The target is a response regulatory domain-containing protein from Desulfovibrionaceae.

Target sequence: MRFLIIDDDETVHMYLTKLLSSYARCETVFSGAEAIEAFRKAVEDKDPFDTVFMDILMPEMDGHVATKGLRDLEVELGTNGPDEFKLVMITSLNDTKNVSQAFFKGYASCYIVKPFSKVRVLNELRENDIL

Starting binder sequence: SEEEKEEKIDAKIGKLIVDGLIKEVPGVSEEKVKEALLKKMAEINPKYKKAVEEIKKAESDEEFFRKFFKTLKKMSASNKKLLVEAVIEELAAQ

Predicted starting complex, target first:
Amino acid sequence: MRFLIIDDDETVHMYLTKLLSSYARCETVFSGAEAIEAFRKAVEDKDPFDTVFMDILMPEMDGHVATKGLRDLEVELGTNGPDEFKLVMITSLNDTKNVSQAFFKGYASCYIVKPFSKVRVLNELRENDIL
Amino acid sequence: SEEEKEEKIDAKIGKLIVDGLIKEVPGVSEEKVKEALLKKMAEINPKYKKAVEEIKKAESDEEFFRKFFKTLKKMSASNKKLLVEAVIEELAAQ
Repeated sequence: MRFLIIDDDETVHMYLTKLLSSYARCETVFSGAEAIEAFRKAVEDKDPFDTVFMDILMPEMDGHVATKGLRDLEVELGTNGPDEFKLVMITSLNDTKNVSQAFFKGYASCYIVKPFSKVRVLNELRENDIL
Repeated sequence: SEEEKEEKIDAKIGKLIVDGLIKEVPGVSEEKVKEALLKKMAEINPKYKKAVEEIKKAESDEEFFRKFFKTLKKMSASNKKLLVEAVIEELAAQ
């Protein structure tokens, strides 16, 4: 399995990579543009990402725009449908617009709510067949 | 407890999804949005019918939103897209 982790906060990269690296090969990027490039390359190399973790709370990047870009790229590359990536949104319950938009526009599989707990993250991923 | 915390998070997310949909279709009550959601979930695939019946039996808003979101999490992105489109279309026709 390959996971793509998109967050401008290296602390999130370190936490999730440490937690998840025994389950999947994790690649980390700091922006939506880097995510688009990494996703395209992975498909071209025939080693695609199964799950994308998107931090919607990034102050310098619109995570919803990045998510739409990845979904559009999925259609362009023909990986939509049965082989579509699972989307995990990293968010806070205080941002009502971002939570609803993640569902309506990104079709999120599940949500990981900050602050993290190991038990909650792993349980959420297992319940959604990501682990 | 961790379980109680997870149930409250699920319920909160479920409510935020419904509240977002209410904002997309002006003049529609929460109850009509809930009804349209459950109707369209059952229409998309018979495998959701049992879950829809359990959601209808909810005795509180918290239980409703928690069970609703739990079912929603198991849907594919394609089925979620169909659900959203069908619900908005149904509510806009009212």

Every gain, loss or lack of change described here is a computational estimate, as are the structures, and none has been measured.

## Candidate 1: I9V/L72N

The binder mutations I9V/L72N leave computed binding about the same. In helix 1, the shorter V9 still reaches the target's R120 but loses L93. In helix 4, N72 only grazes the target's F103, which L72 rested against. The pair is tolerated, and the starting sequence remains the working design.

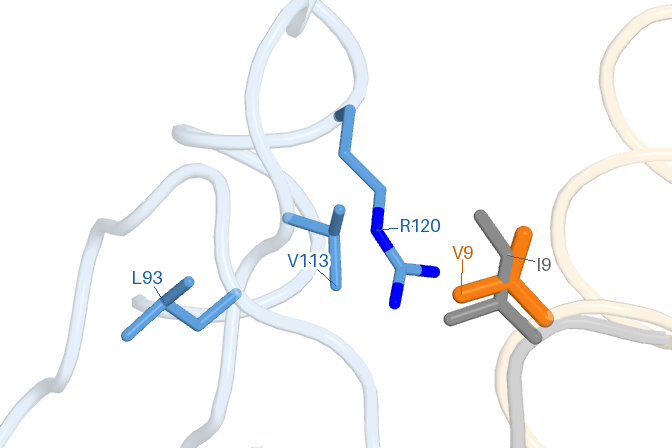
I9V near target L93, V113 and R120, with the old side chain gray, the new one orange and target residues blue. The close-ups each come from a single predicted structure, whose polar contacts are dashed; the description keeps to bonds found in a majority of the models.

## Candidate 2: I13L

I13L makes no appreciable difference to the modelled interaction. I13, in helix 1, lies against the target's L93 and Y111. Leucine is equally large and hydrophobic, which may suffice, but the candidate has no reliable pose from which to read contacts. It is not kept.

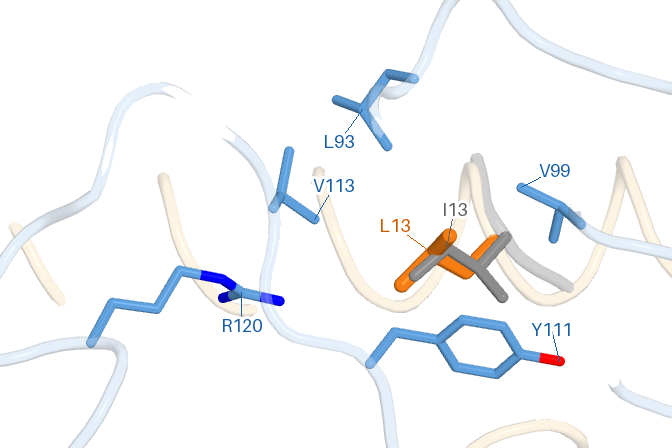
I13L with target L93, V99, Y111, V113 and R120.

## Candidate 3: F69L

The calculation is indifferent to F69L. This helix 4 position trades contact with the target's Y111 for F103, and binder K73 loses touch with target N128. A nonpolar side chain apparently serves here without being aromatic. The working design keeps F69.

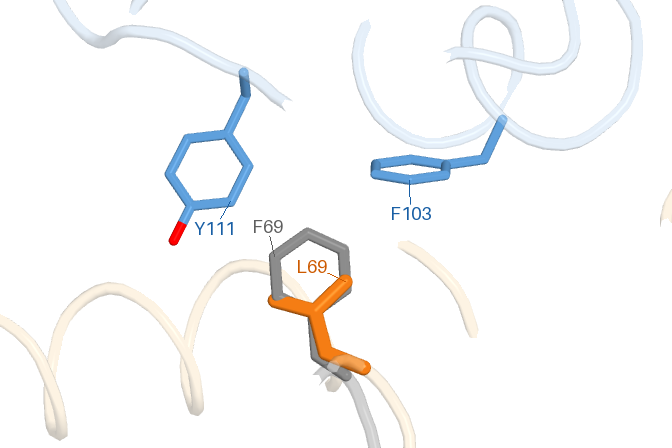
F69L beside target F103 and Y111.

## Candidate 4: K80V

With K80V, computed binding goes up sharply. In helix 5, valine retains lysine's contacts with the target's F103 and Y107 but gives up a hydrogen bond to the A108 backbone. Elsewhere, binder K74 gains a salt bridge to target D129, binder F69 reaches target S109, and binder I17 leaves target F104. The gain may owe as much to these adjustments as to valine itself. This becomes the working design.

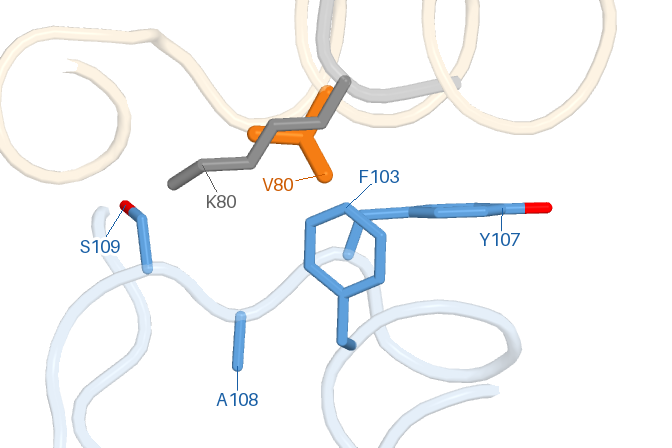
K80V among target F103, Y107, A108 and S109.

## Candidate 5: E6M

E6M is computed to be unfavorable. E6, in helix 1, touches the target's R120 and hydrogen-bonds to N123. Methionine cannot replace that polar interaction and instead settles against target L93 and Y111 as the binder shifts. The new hydrophobic contacts apparently do not repay the loss, so E6 stays.

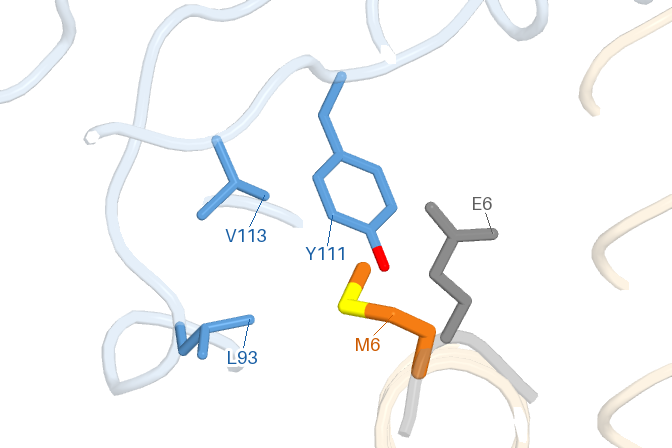
E6M with target L93, Y111 and V113, the old binder overlaid on the new pose.

## Candidate 6: L16E

The modelled interaction gets much weaker with L16E. L16, in helix 1, covers the target's T96 and V99. In a shifted pose, glutamate hydrogen-bonds to T96 and the K97 backbone but loses V99. Stripping water from a carboxylate probably costs more than these bonds return, and the mutation is dropped.

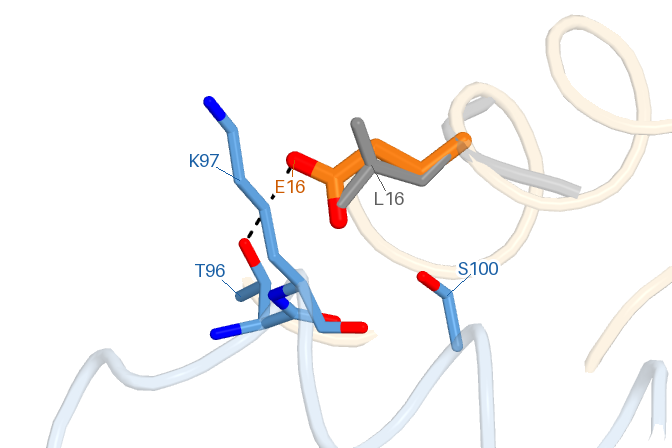
L16E with target T96, K97 and S100, the old binder overlaid on the new pose.

## Candidate 7: V84I

V84I is favored by the calculation. Valine in helix 5 already meets the target's F103 and F104, and isoleucine extends the contact to Y107. Its extra carbon plausibly fills out the fit against this aromatic cluster. The working design now carries K80V/V84I.

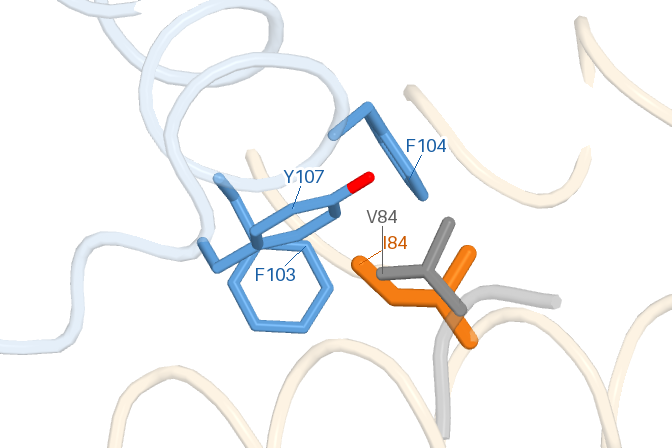
V84I against target F103, F104 and Y107.

## Candidate 8: L16E

Tried with I84 present, L16E again sends computed binding far down. The binder shifts, and glutamate exchanges leucine's contact with target V99 for hydrogen bonds to T96, S100 and the K97 backbone. Even with these polar partners, a charge seems a poor substitute for hydrophobic cover. L16 is retained.

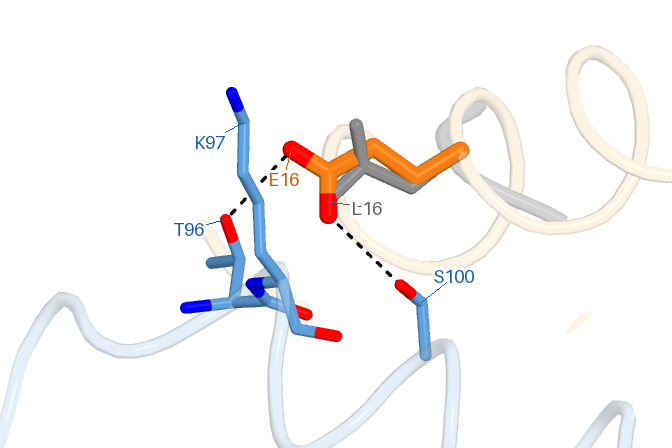
L16E near target T96, K97 and S100, the old binder overlaid on the new pose.

## Candidate 9: G20T

G20T is strongly disfavored by the calculation. G20, in helix 1, only skims the target's S100 and F104, whereas threonine rests on F104. The binder moves, with its I9 leaving target R120 and its K12 and I13 meeting target T96. Threonine's branching next to the backbone may suit this helix poorly, although the contacts alone do not explain the loss. It is set aside.

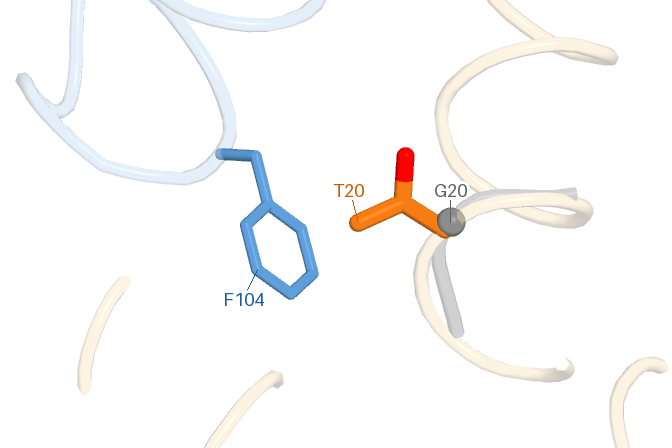
G20T beside target F104, the old binder overlaid on the new pose.

## Candidate 10: E6Y/F69E

Computed binding falls steeply with E6Y/F69E. Y6 stays against the target's R120 and hydrogen-bonds to S117, but lacks glutamate's complementary charge. E69 loses phenylalanine's contacts with target S109 and Y111 and brings a negative charge near target E124. Repulsion is a plausible cause, but either mutation could contribute, and neither is kept.

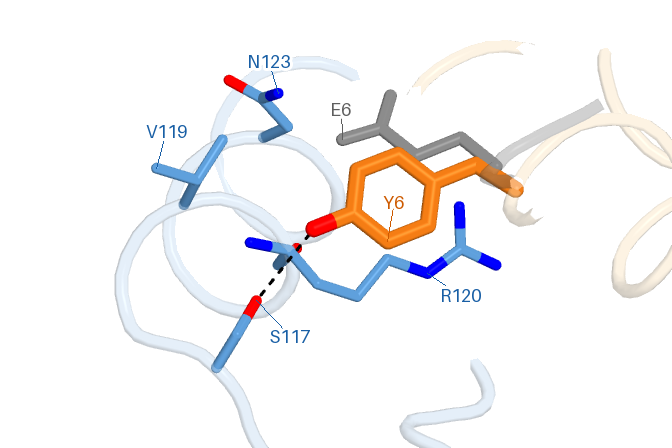
E6Y with target S117, V119, R120 and N123.

## Candidate 11: I17L

I17L weakens the modelled interaction. Both side chains touch the target's F103 from helix 1. Elsewhere, binder E24 gains target F104 while binder F69 loses target S109. These small changes offer no clear explanation, though isoleucine's shape may simply fit better. I17 stays.

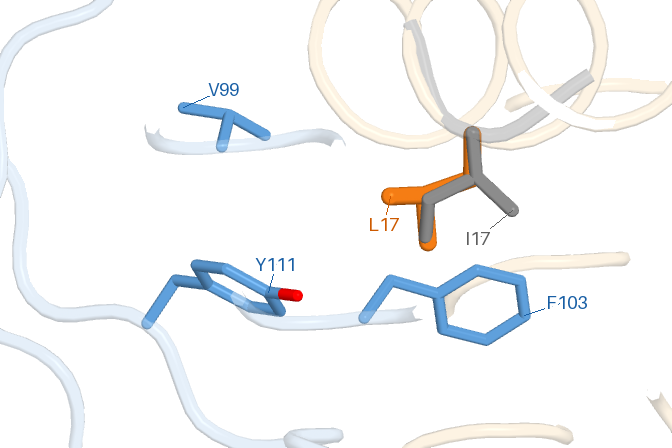
I17L near target V99, F103 and Y111.

## Candidate 12: L16A

L16A is computed to be highly unfavorable. Alanine is too short to maintain leucine's contacts with target T96 and V99, and it merely brushes S100 as the binder shifts. Since no charge is introduced, this suggests that losing leucine's nonpolar bulk also contributed to the glutamate results. The working design is unchanged.

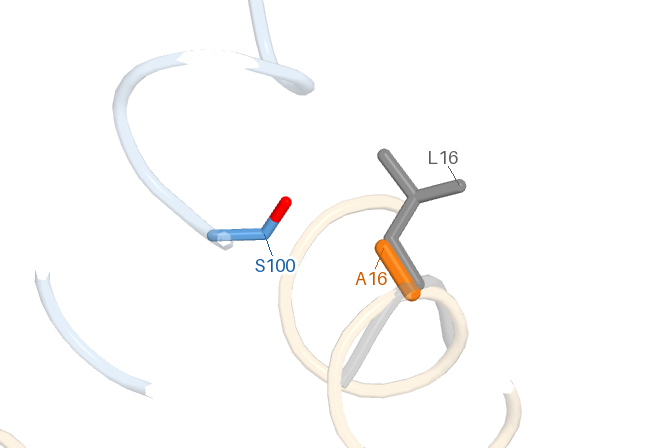
L16A near target S100, the old binder overlaid on the new pose.

## Candidate 13: D10G

D10G brings a large drop in computed binding. In the working design, D10 of helix 1 sits near the target's acidic E124 and E127, but also forms a salt bridge with R120. Glycine makes no lasting contact, and binder K12 and I13 move off target L93. The salt bridge may outweigh the repulsion, and glycine may also loosen the helix. D10 is kept.

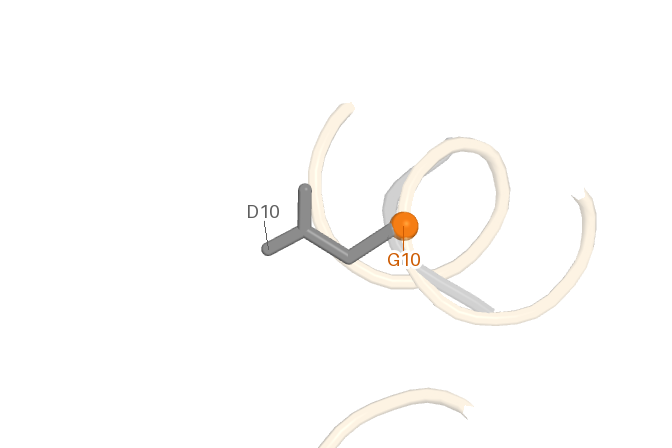
D10G, the old binder overlaid on the new pose, with no target residue close enough to draw.

## Candidate 14: E2L

The calculation strongly disfavors E2L. Near the start of helix 1, E2 hydrogen-bonds to the target's S117. Leucine cannot do so and lies against target R120 instead, while the binder shifts and its I9 loses R120. This end of the helix seems to benefit from a polar anchor, and E2 remains.

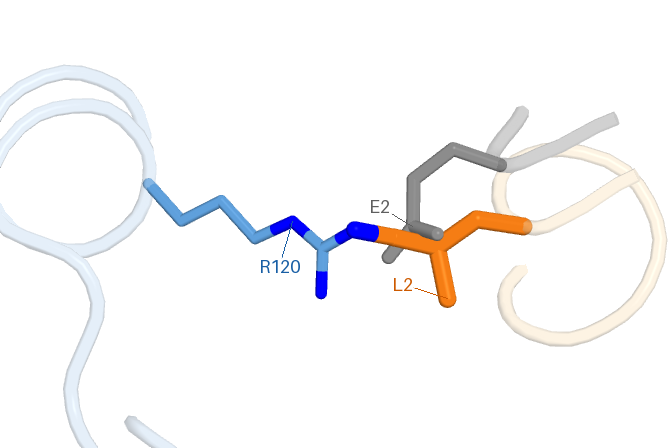
E2L beside target R120, the old binder overlaid on the new pose.

## Candidate 15: I9M/I13L

With I9M/I13L, the modelled interaction is far weaker. Both isoleucines touch the target's L93, with I9 also reaching R120 and I13 reaching Y111. The new pose is too uncertain to interpret. I13L alone was neutral in an earlier background, which casts suspicion on methionine or the combination without settling the matter. Both are discarded.

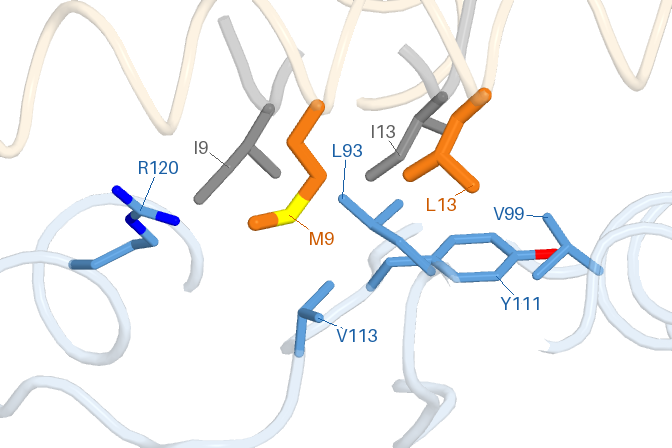
I9M/I13L with target L93, V99, Y111, V113 and R120.

## Candidate 16: F69E/I84Q

F69E/I84Q lowers computed binding greatly. E69 again gives up the target's S109 and Y111 and approaches the like charge of E124. Q84 keeps target F103 and F104 and hydrogen-bonds to the F104 backbone, but loses Y107. Both mutations put polar groups where hydrophobic ones met aromatic rings. Their effects cannot be separated, and neither goes forward.

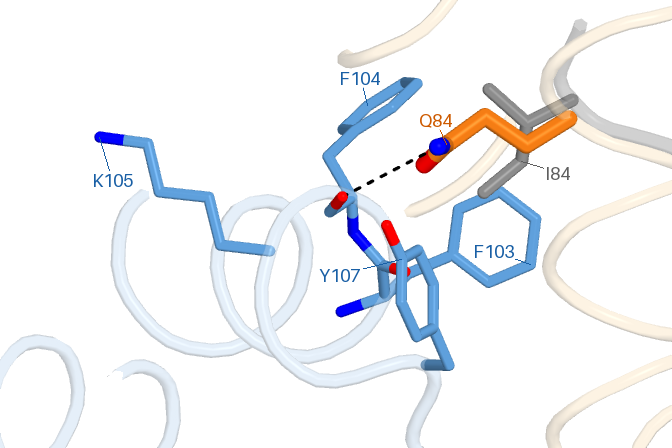
I84Q among target F103, F104, K105 and Y107.

## Candidate 17: D10M

Computed binding goes down markedly with D10M. Methionine forms no stable target contact, the salt bridge to target R120 disappears, and the binder shifts. Methionine is comfortable in helices, so glycine's flexibility is unlikely to be the whole story at this position. Loss of aspartate's polar interaction fits both results, and D10 stays.

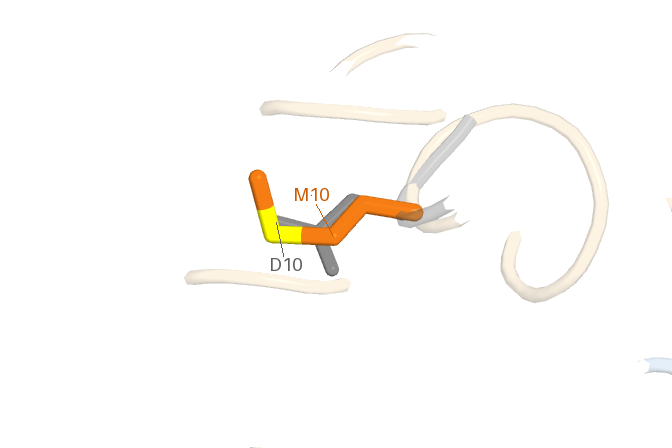
D10M, the old binder overlaid on the new pose, with no target residue near enough to show.

## Candidate 18: G20S/V80K

G20S/V80K is strongly favored by the calculation. Serine rests against the target's F104, which glycine scarcely reached. The restored K80 keeps target F103 and Y107 and recovers its hydrogen bond to the A108 backbone. The binder shifts: its D10 moves away from target E124 and E127 and hydrogen-bonds to Y111, while its K12 and I13 meet target T96.

Similar shifts accompanied several disfavored candidates, so the movement alone cannot explain the gain. Neither mutation can take sole credit, and the earlier advantage of V80 may have depended on its surroundings. This becomes the working design.

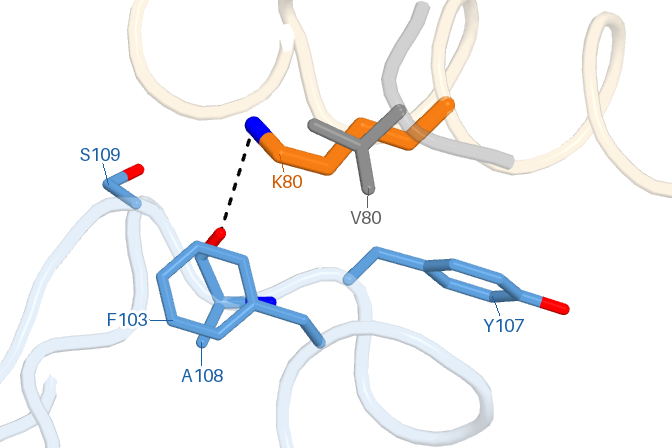
V80K among target F103, Y107, A108 and S109.

## Candidate 19: S20E

S20E leaves the modelled interaction essentially unchanged. Glutamate preserves the contact with target F104 and adds a hydrogen bond to Q101, perhaps offset by the cost of shedding water. There is evidently room for a longer side chain in this pose, but S20 is retained.

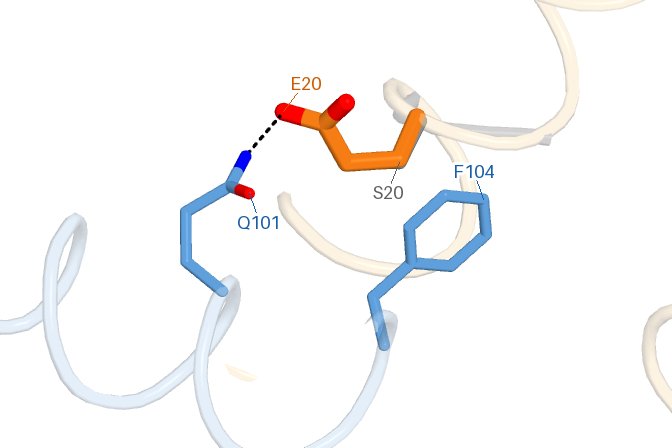
S20E beside target Q101 and F104.

## The final design

Candidate 18 is the best overall. It differs from the start by G20S/V84I, with far stronger computed binding and a confidently predicted interface.

Final binder sequence: SEEEKEEKIDAKIGKLIVDSLIKEVPGVSEEKVKEALLKKMAEINPKYKKAVEEIKKAESDEEFFRKFFKTLKKMSASNKKLLIEAVIEELAAQ

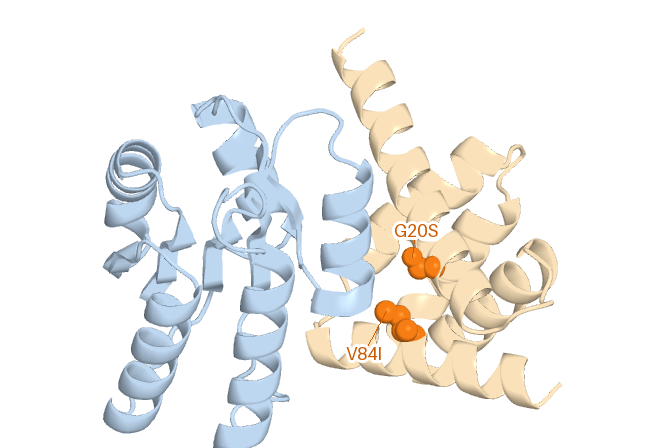
The final complex, with the target pale blue, the binder pale orange and side chains that differ from the start as orange spheres.

The predictions favor hydrophobic cover over the target's F103, F104, Y107 and Y111. Binder I17, L21, F69, L72 and I84 supply it, with isoleucine preferred to leucine at 17 and to valine at 84. Binder I13 and L16 extend that cover around target T96 and S100, and position 16 needs nonpolar bulk.

Polar contacts complete the modelled interface. Binder E6 pairs with target R120, binder D10 hydrogen-bonds to target Y111, and binder K73 pairs with target E124. Binder K80 lies along the aromatic cluster and bonds to the target's A108 backbone, though valine was favored in an earlier background. Alongside K80, serine or glutamate suits position 20.

The calculations argue against alanine or glutamate at binder position 16, threonine at 20 (tried only with V80), and nonpolar replacements for E2, E6 or D10. Glutamate at 69, near target E124, also looks best avoided, although it was tested only in combination.